Antibody substitutions against a winged helix-turn-helix protein

The target is a winged helix-turn-helix protein from Amycolatopsis, or possibly one domain of it: MQITITPPLAPEDRLFLEDAAEGGALAHRARIVLLAAEGMAVKDIVTTLGVSKPTVILWRKRYAAEGIAGLADRPKPGRPRRVRPVVP

The starting antibody Fv, with its heavy (H:) and light (L:) chains each numbered sequentially, is: VH: QVQLQQWGAGLLKPSETLSLTCAVYGVSFSKWIVYWIRQPPGKGLEWIGEIDYKGIINYNPSLKSRVTISVDTSKNQFSLKLSSVTAADTAVYYCARFTVRKDDGSNLYRLIWGQGTMVTVSS VL: DIQMTQSPSSLSASVGDRVTITCRASQSDGYLGNWYQQKPGKAPKLLIYAVIILLSGVPSRFSGSGSGTDFTLTISSLQPEDFATYYCQQYTGNNTTFGQGTKLEIK

Here is the predicted structure of the unmutated complex.
Amino acid sequence: MQITITPPLAPEDRLFLEDAAEGGALAHRARIVLLAAEGMAVKDIVTTLGVSKPTVILWRKRYAAEGIAGLADRPKPGRPRRVRPVVP
Amino acid sequence: QVQLQQWGAGLLKPSETLSLTCAVYGVSFSKWIVYWIRQPPGKGLEWIGEIDYKGIINYNPSLKSRVTISVDTSKNQFSLKLSSVTAADTAVYYCARFTVRKDDGSNLYRLIWGQGTMVTVSS
Amino acid sequence: DIQMTQSPSSLSASVGDRVTITCRASQSDGYLGNWYQQKPGKAPKLLIYAVIILLSGVPSRFSGSGSGTDFTLTISSLQPEDFATYYCQQYTGNNTTFGQGTKLEIK
Repeated sequence: MQITITPPLAPEDRLFLEDAAEGGALAHRARIVLLAAEGMAVKDIVTTLGVSKPTVILWRKRYAAEGIAGLADRPKPGRPRRVRPVVP
Repeated sequence: QVQLQQWGAGLLKPSETLSLTCAVYGVSFSKWIVYWIRQPPGKGLEWIGEIDYKGIINYNPSLKSRVTISVDTSKNQFSLKLSSVTAADTAVYYCARFTVRKDDGSNLYRLIWGQGTMVTVSS
Repeated sequence: DIQMTQSPSSLSASVGDRVTITCRASQSDGYLGNWYQQKPGKAPKLLIYAVIILLSGVPSRFSGSGSGTDFTLTISSLQPEDFATYYCQQYTGNNTTFGQGTKLEIK
């Protein structure tokens, strides 16, 4: 039984994600969300994209909580010593 | 510059079929969504439906039984048909085109509107 | 089906005022909304996408916030050109719904 936790994509988000998935900094994040929206299980996304399971879970969670905005770079506290917030 | 031009009959009798066309001119992006939105005089916006570059169509459930949206990709022309019109269908009808560009330094969400077509259904 | 309630339905304010318009969706399982500005006789203009993303060319005095079923549009220092009607929008799966609009009049 396949269980998706990603809500159905808004068409505008799908268009953004499909464009981003063609290449560039957001490509893997976009591909994760697109496959998850099609109902692909985490293990299959890992195998298909060659990314780690924690990475798949992270970006699905970010998108579910924040939509497209959640896929942008946000410096994480506590790991990089000199991380600064990036403001678009 | 991308521009949208609308045309179609603006005066209808009850029970006729509304038929509008929206043509896209200018820069051609391969990834887009085209919306049809209407606004009765003095009232708010109502989404009619949409079609995207992959041919996926969504309709407003309240209109779905009467509405058809289509595209002629060879002409970049988008059609709206609304059957069995009544006075309640009197509105300004808009087409609008949404695109997202990968920037060479900026993200551009763009929504470009047609000029609008006033459609009046006589009593 | 989604229902969107905007408040207030109309308001008058002075240049320089901070104005907040609120939108509430009847369901929490949708994507939070876009904000549109419409001036009389003109097509609407998209200001904010996905609650917080300000479109290119939109003045920085416009901002969005919110989560769940509630989201807001804020104009931090109202300008004369901000006279317009404002609409929110929410999207769920294959359907979208606009709020009824908020008419903003400048004193």

Every structure and outcome here reflects how a predictive model sees the interface, and none comes from the laboratory.

We begin with H:Ile33Gly, H:Phe98Ser, L:Tyr31Met and L:Tyr91Leu. Target residues carry no prefix: H:Ile33 rests against Pro11, Glu12 and Leu15, H:Phe98 against Glu12, L:Tyr31 against Pro8 and Tyr63, and L:Tyr91 against Ala10. Compared with the starting design, our baseline, this variant is predicted to be severely damaging. The model cannot place it reliably, perhaps because so much packing surface disappears at once.

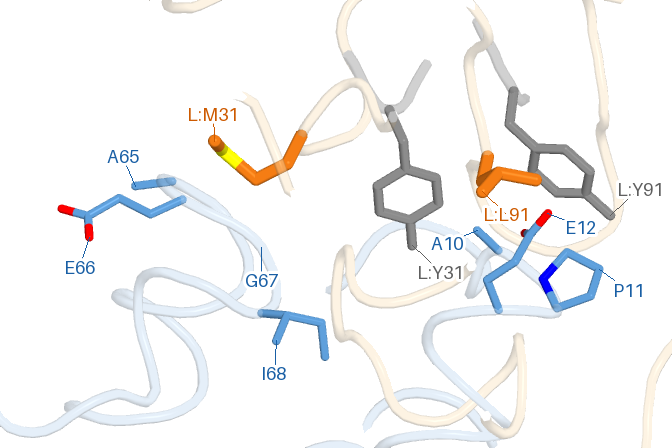
L:Tyr31Met and L:Tyr91Leu are overlaid on the baseline pose near Ala10 to Glu12 and Ala65 to Ile68, with old side chains gray, new ones orange and target residues blue. Throughout, dashed lines are the polar contacts of just the one model drawn; the text follows the consensus of the predictions, so the two can differ.

Next comes H:Thr99Tyr, in the third heavy-chain binding loop, where the threonine only grazes Leu15. The substitution is predicted to be neutral, so the baseline stands. The pose moves and H:Lys102 gains a salt bridge to Asp19, but the tyrosine finds no lasting partner, which may explain why its bulk buys nothing.

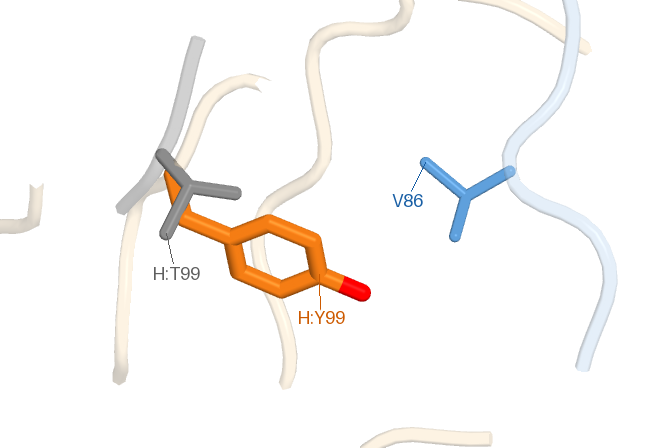
H:Thr99Tyr is shown with target Val86.

Now take H:Val100Met with L:Tyr91Phe. The valine lies against Leu15, and the tyrosine against Ala10. This pair is predicted to weaken binding, and we drop it. No dependable pose emerges, so we cannot tell whether the longer methionine or the missing hydroxyl is responsible.

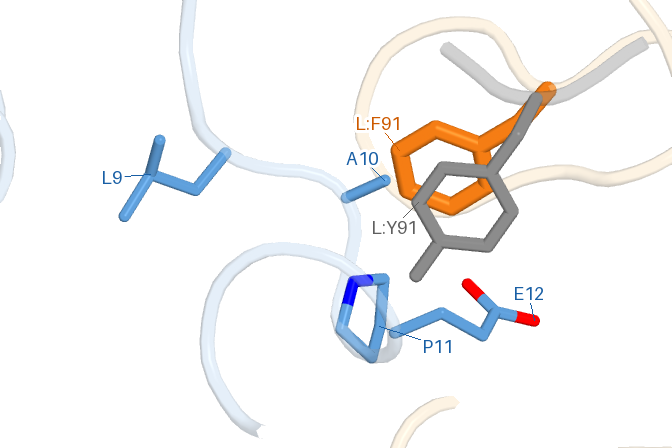
L:Tyr91Phe is shown with target Leu9, Ala10, Pro11 and Glu12.

H:Trp32Tyr and H:Phe98Leu replace a tryptophan that brushes Leu15 and the phenylalanine lying on Glu12. The pair is predicted to be tolerated, with no real gain, and is not kept. In a shifted pose, H:Tyr32 remains marginal, H:Leu98 covers both Glu12 and Leu15, and L:Tyr31 leaves Tyr63. Position 98 apparently can do without an aromatic ring.

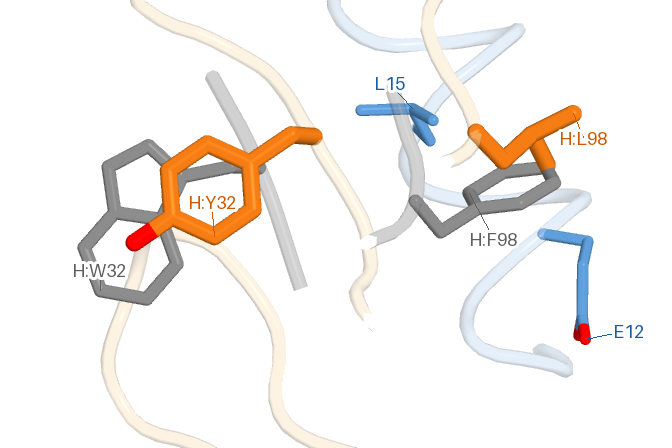
H:Phe98Leu and H:Trp32Tyr appear beside target Glu12 and Leu15.

Two residues facing Glu12 change in H:Tyr35Ile and H:Phe98Tyr. Both originals lean on that glutamate, and H:Tyr35 also hydrogen-bonds to it. The variant is less likely to bind, by the model, and is set aside. Its pose is uncertain. Isoleucine cannot supply the hydrogen bond, a plausible cost, though the new hydroxyl at 98 could also interfere.

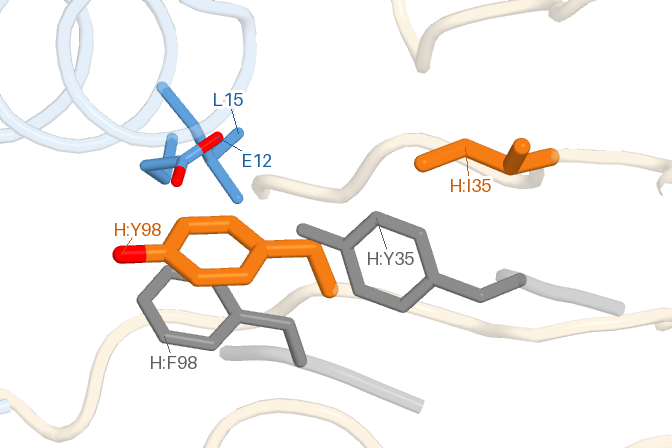
H:Phe98Tyr and H:Tyr35Ile are drawn with target Glu12 and Leu15.

In the third light-chain loop, L:Gly93Ala adds a methyl group where glycine skims Pro8, Leu9 and Pro11. This is predicted to strengthen binding, and it becomes the baseline. The alanine touches the same residues and Ala10, all lightly. Such faint contacts hardly explain the gain; alanine may stiffen the loop.

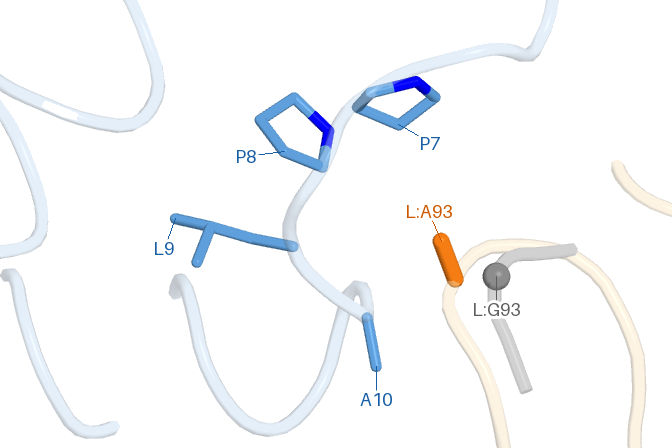
L:Gly93Ala is shown with target Pro7, Pro8, Leu9 and Ala10.

On that baseline we try H:Asn107Arg, L:Tyr31Phe, L:Ile53Leu and L:Tyr91Gly. H:Asn107 barely reaches Asp19, and L:Ile53 sits on Phe16. L:Tyr31 hydrogen-bonds to the Pro8 backbone and touches Tyr63 and Gly67, while L:Tyr91 rests on Ala10 and hydrogen-bonds to Asp13. The combination is predicted to be deleterious and is discarded. The pose shifts, and H:Arg107 forms a salt bridge with Asp19. However, L:Phe31 settles on Ala64 to Gly67, L:Leu53 loosens from Phe16, and both tyrosines' hydrogen bonds vanish. The light-chain losses probably outweigh the new bridge.

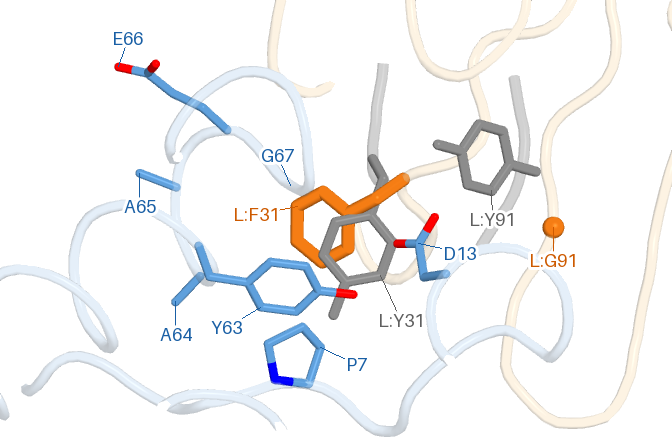
L:Tyr31Phe and L:Tyr91Gly appear with target Pro7, Asp13 and Tyr63 to Gly67.

Consider H:Lys31Arg with H:Asn107Ser. The lysine lies along Leu15 and pairs with Glu18, while the asparagine is at the edge of Asp19. This variant is predicted to bind more tightly, and both substitutions are carried forward. H:Arg31 keeps Leu15 and bridges to Glu18 and Glu22. H:Ser107 hydrogen-bonds to Asp19, which also gains a salt bridge from H:Lys102. Arginine's broad, charged tip seems well suited to this acidic helix face, although the serine may share the credit.

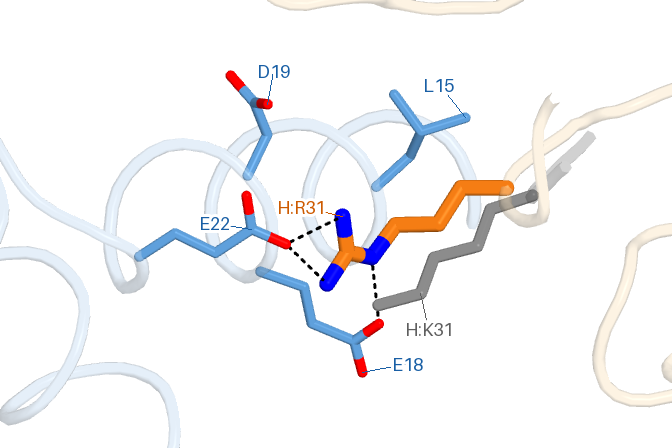
H:Lys31Arg is shown with target Leu15, Glu18, Asp19 and Glu22.

H:Lys102Leu and L:Ile53Ala alter the lysine holding Asp19, by both side chain and backbone, and the isoleucine on Phe16. Together they are predicted to be damaging, so neither stays. H:Leu102 nestles against Phe16, Asp19 and Ala20, but the salt bridge goes, as does the hydrogen bond from H:Ser107. L:Ala53 has no consistent contact. The added hydrophobic surface seemingly cannot cover these losses.

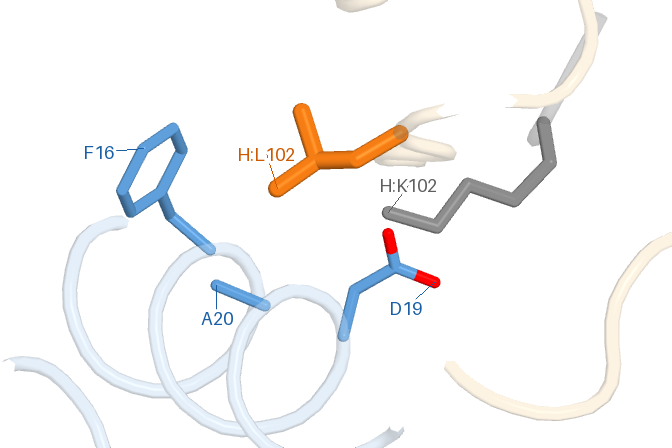
H:Lys102Leu is drawn with target Phe16, Asp19 and Ala20.

The next variant combines H:Tyr35Leu, H:Glu50Ile, H:Ser107Tyr and L:Tyr49Gln. H:Tyr35 hydrogen-bonds to Glu12, H:Glu50 sits near that same negative charge, and H:Ser107 bonds to Asp19. The framework residue L:Tyr49 touches Phe16 and bonds to Asp13 and the Glu12 backbone. By the model, the variant is far less likely to bind, and the baseline holds. There is no trustworthy pose to inspect. Any relief of charge repulsion may be swamped by removing the tyrosines around Glu12.

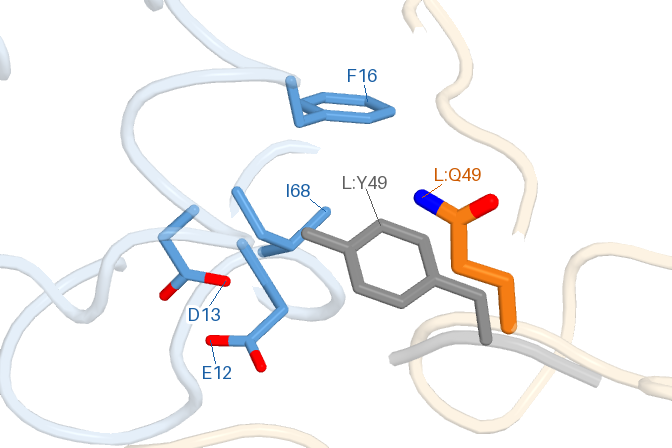
L:Tyr49Gln is shown with target Glu12, Asp13, Phe16 and Ile68.

H:Arg31Asn, on its own, changes the arginine that spans Leu15, Glu18 and Glu22. It is predicted to weaken binding, so arginine stays. Asparagine retains Leu15 and hydrogen-bonds to Glu18, but forms no salt bridge. H:Lys54 also loses Glu18, and H:Tyr109 loses Leu15 and Asp19. This isolated change suggests that charge and reach matter at position 31.

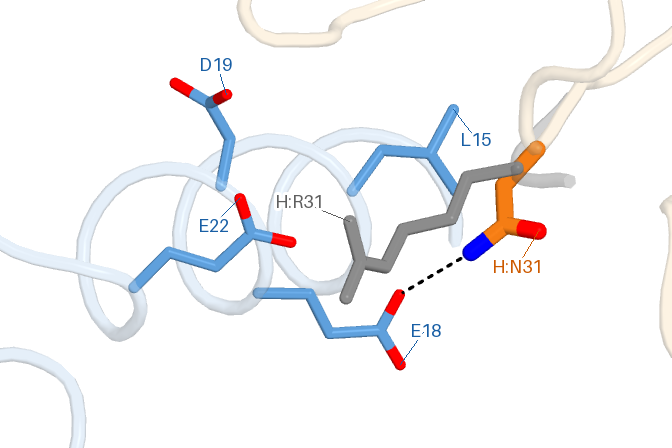
H:Arg31Asn appears with target Leu15, Glu18, Asp19 and Glu22.

We turn to H:Phe98Leu, H:Gly105Asp, H:Ser107Pro and L:Leu32Lys. Here H:Phe98 rests on Leu15 and H:Ser107 bonds to Asp19, while H:Gly105 and L:Leu32 have no regular partners. The set is predicted to be beneficial and becomes our baseline. In an adjusted pose, H:Leu98 spans Glu12 and Leu15, and H:Pro107 fits against Phe16, Ala20 and Leu26. H:Tyr109 trades Leu15 and Asp19 for Ile68 and the Glu12 backbone. H:Asp105 just brushes Ala25, and L:Lys32 skims Ala10, Asp13 and Tyr63. Proline's nonpolar ring on a hydrophobic patch is an appealing explanation, but no variant isolates it.

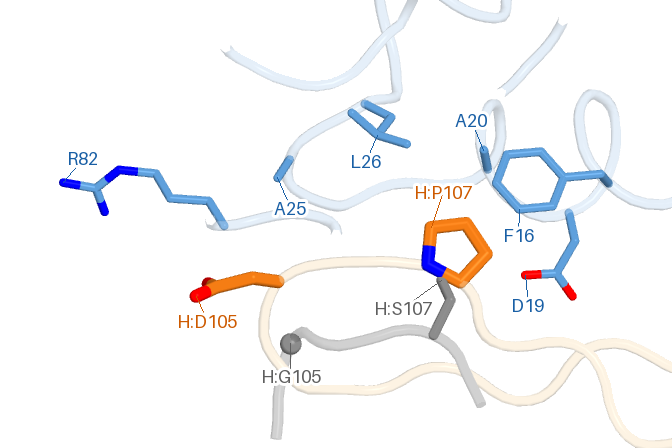
H:Ser107Pro and H:Gly105Asp are shown with target Phe16, Asp19, Ala20, Ala25, Leu26 and Arg82.

Now come H:Arg31Asp, H:Glu50Asn, H:Asp52Val and H:Leu98Met. The arginine by now bridges Glu18, Asp19 and Glu22. H:Glu50 neighbors Glu12, H:Asp52 grazes Pro11, and H:Leu98 covers Glu12 and Leu15. This variant is predicted to bind much more weakly and is rejected. The pose moves, H:Val52 gains packing on Pro11, and H:Met98 lets go of Leu15. H:Asp31 puts a negative charge beside Glu18, and that switch from attraction to repulsion is probably the main cost.

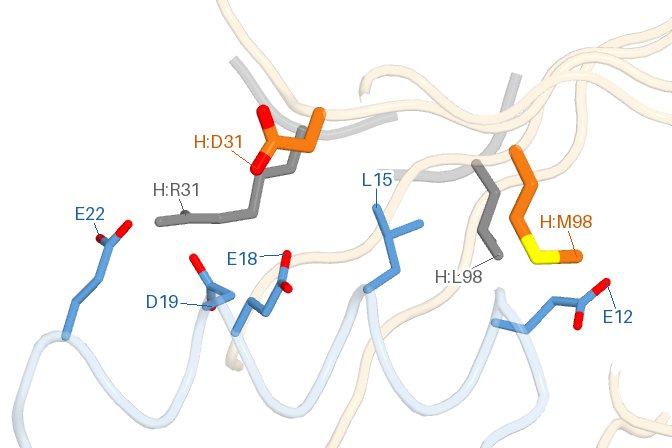
H:Arg31Asp and H:Leu98Met are drawn with target Glu12, Leu15, Glu18, Asp19 and Glu22.

H:Asp104Asn and L:Tyr91Ser involve an aspartate with no stable contact and the tyrosine that lies on Ala10 and Glu12 and bonds to Asp13. The pair is predicted to be deleterious, leaving the baseline in place. The pose shifts, H:Asn104 remains unengaged, and L:Ser91 scarcely reaches Glu12. Suspicion falls on the serine.

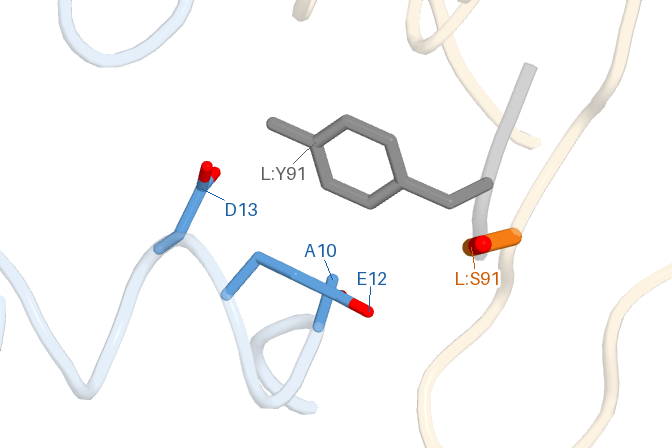
L:Tyr91Ser is shown with target Ala10, Glu12 and Asp13.

What about L:Tyr91Ser alone, replacing that same tyrosine at Ala10, Glu12 and Asp13? It too is predicted to bind more weakly, and tyrosine stays. Serine again only brushes Glu12, and H:Arg31 loses its bridge to Glu18. So this substitution is enough to hurt. A hydroxyl evidently needs the ring to carry it to Asp13 and provide packing along the way.

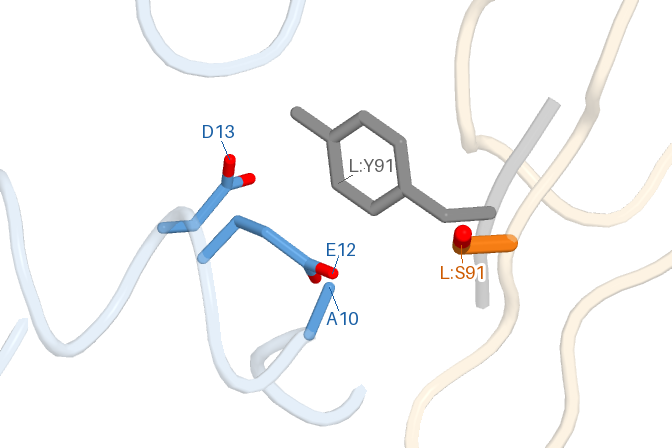
The single substitution L:Tyr91Ser appears with target Ala10, Glu12 and Asp13.

Another variant joins H:Tyr35Trp, H:Leu98Phe, L:Thr92Ile and L:Thr96Ser. H:Tyr35 bonds to Glu12, H:Leu98 sits on Glu12 and Leu15, and both threonines lightly touch the Glu12 region. The set is predicted to be strongly damaging and is not adopted. The two new aromatics preserve the local contacts, while the light-chain replacements disengage. The pose shifts, H:Lys102 loses its Asp19 salt bridge, and H:Pro107 leaves Leu26. Extra bulk may displace the heavy-chain loop, since phenylalanine at 98 was acceptable in earlier baselines with H:Tyr35.

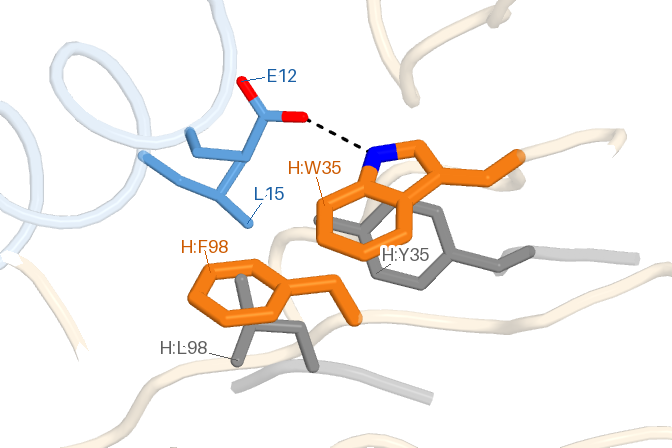
H:Leu98Phe and H:Tyr35Trp are shown with target Glu12 and Leu15.

H:Tyr53Phe and H:Leu98Glu change a tyrosine that lies on Leu15 and hydrogen-bonds to Glu18, and the leucine covering Glu12 and Leu15. This variant is much less likely to bind, by the model, and we keep the baseline. Both replacements retain only Leu15. H:Lys102 again loses its salt bridge, and H:Pro107 its contact with Leu26. Likely causes are the missing hydroxyl and a new negative charge near Glu12, though we cannot separate them.

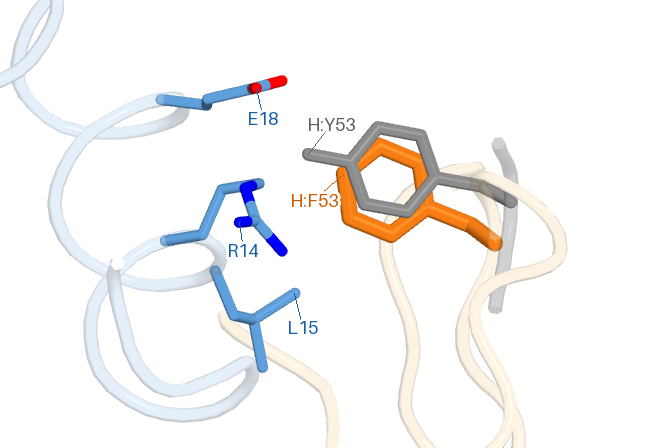
H:Tyr53Phe is drawn with target Arg14, Leu15 and Glu18.

The best design overall carries H:Lys31Arg, H:Phe98Leu, H:Gly105Asp, H:Ser107Pro (originally asparagine), L:Leu32Lys and L:Gly93Ala. It has a confidently modelled interface and is predicted to bind far more tightly than the starting antibody.

Its sequence is: VH: QVQLQQWGAGLLKPSETLSLTCAVYGVSFSRWIVYWIRQPPGKGLEWIGEIDYKGIINYNPSLKSRVTISVDTSKNQFSLKLSSVTAADTAVYYCARLTVRKDDDSPLYRLIWGQGTMVTVSS VL: DIQMTQSPSSLSASVGDRVTITCRASQSDGYKGNWYQQKPGKAPKLLIYAVIILLSGVPSRFSGSGSGTDFTLTISSLQPEDFATYYCQQYTANNTTFGQGTKLEIK

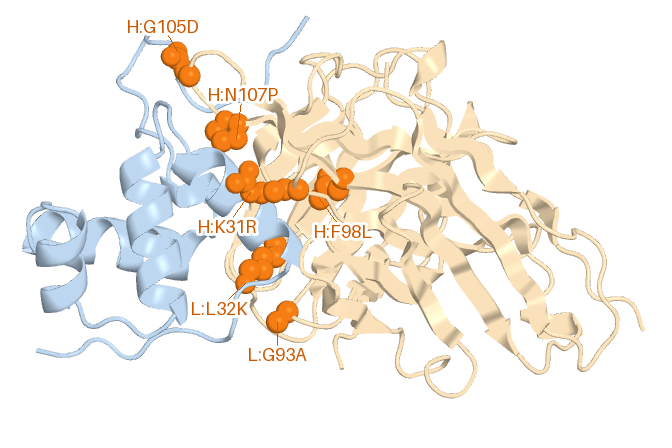
The final complex shows the target in pale blue, the antibody in pale orange and side chains that differ from the start as orange spheres.

So what does this target want? The predictions favor positive charge along the acidic helix face formed by Glu18, Asp19 and Glu22: arginine at H:31, supported by H:Lys54 and H:Lys102. They favor nonpolar side chains on the neighboring surface, with H:Ile33, H:Leu98 and H:Val100 around Leu15, and H:Pro107 on Phe16, Ala20 and Leu26. They also favor tyrosines that both pack and hydrogen-bond: H:Tyr35 and H:Tyr109 at Glu12, H:Tyr53 at Glu18, and L:Tyr91 at Asp13. At the edge, alanine is preferred to glycine at L:93, beside Pro8.

The predictions argue most directly against asparagine at H:31 and serine at L:91, each tested alone. Combined substitutions also warn against acidic residues at H:31 or H:98, stripping the interface tyrosines of their rings or hydroxyls, and crowding Glu12 with larger side chains.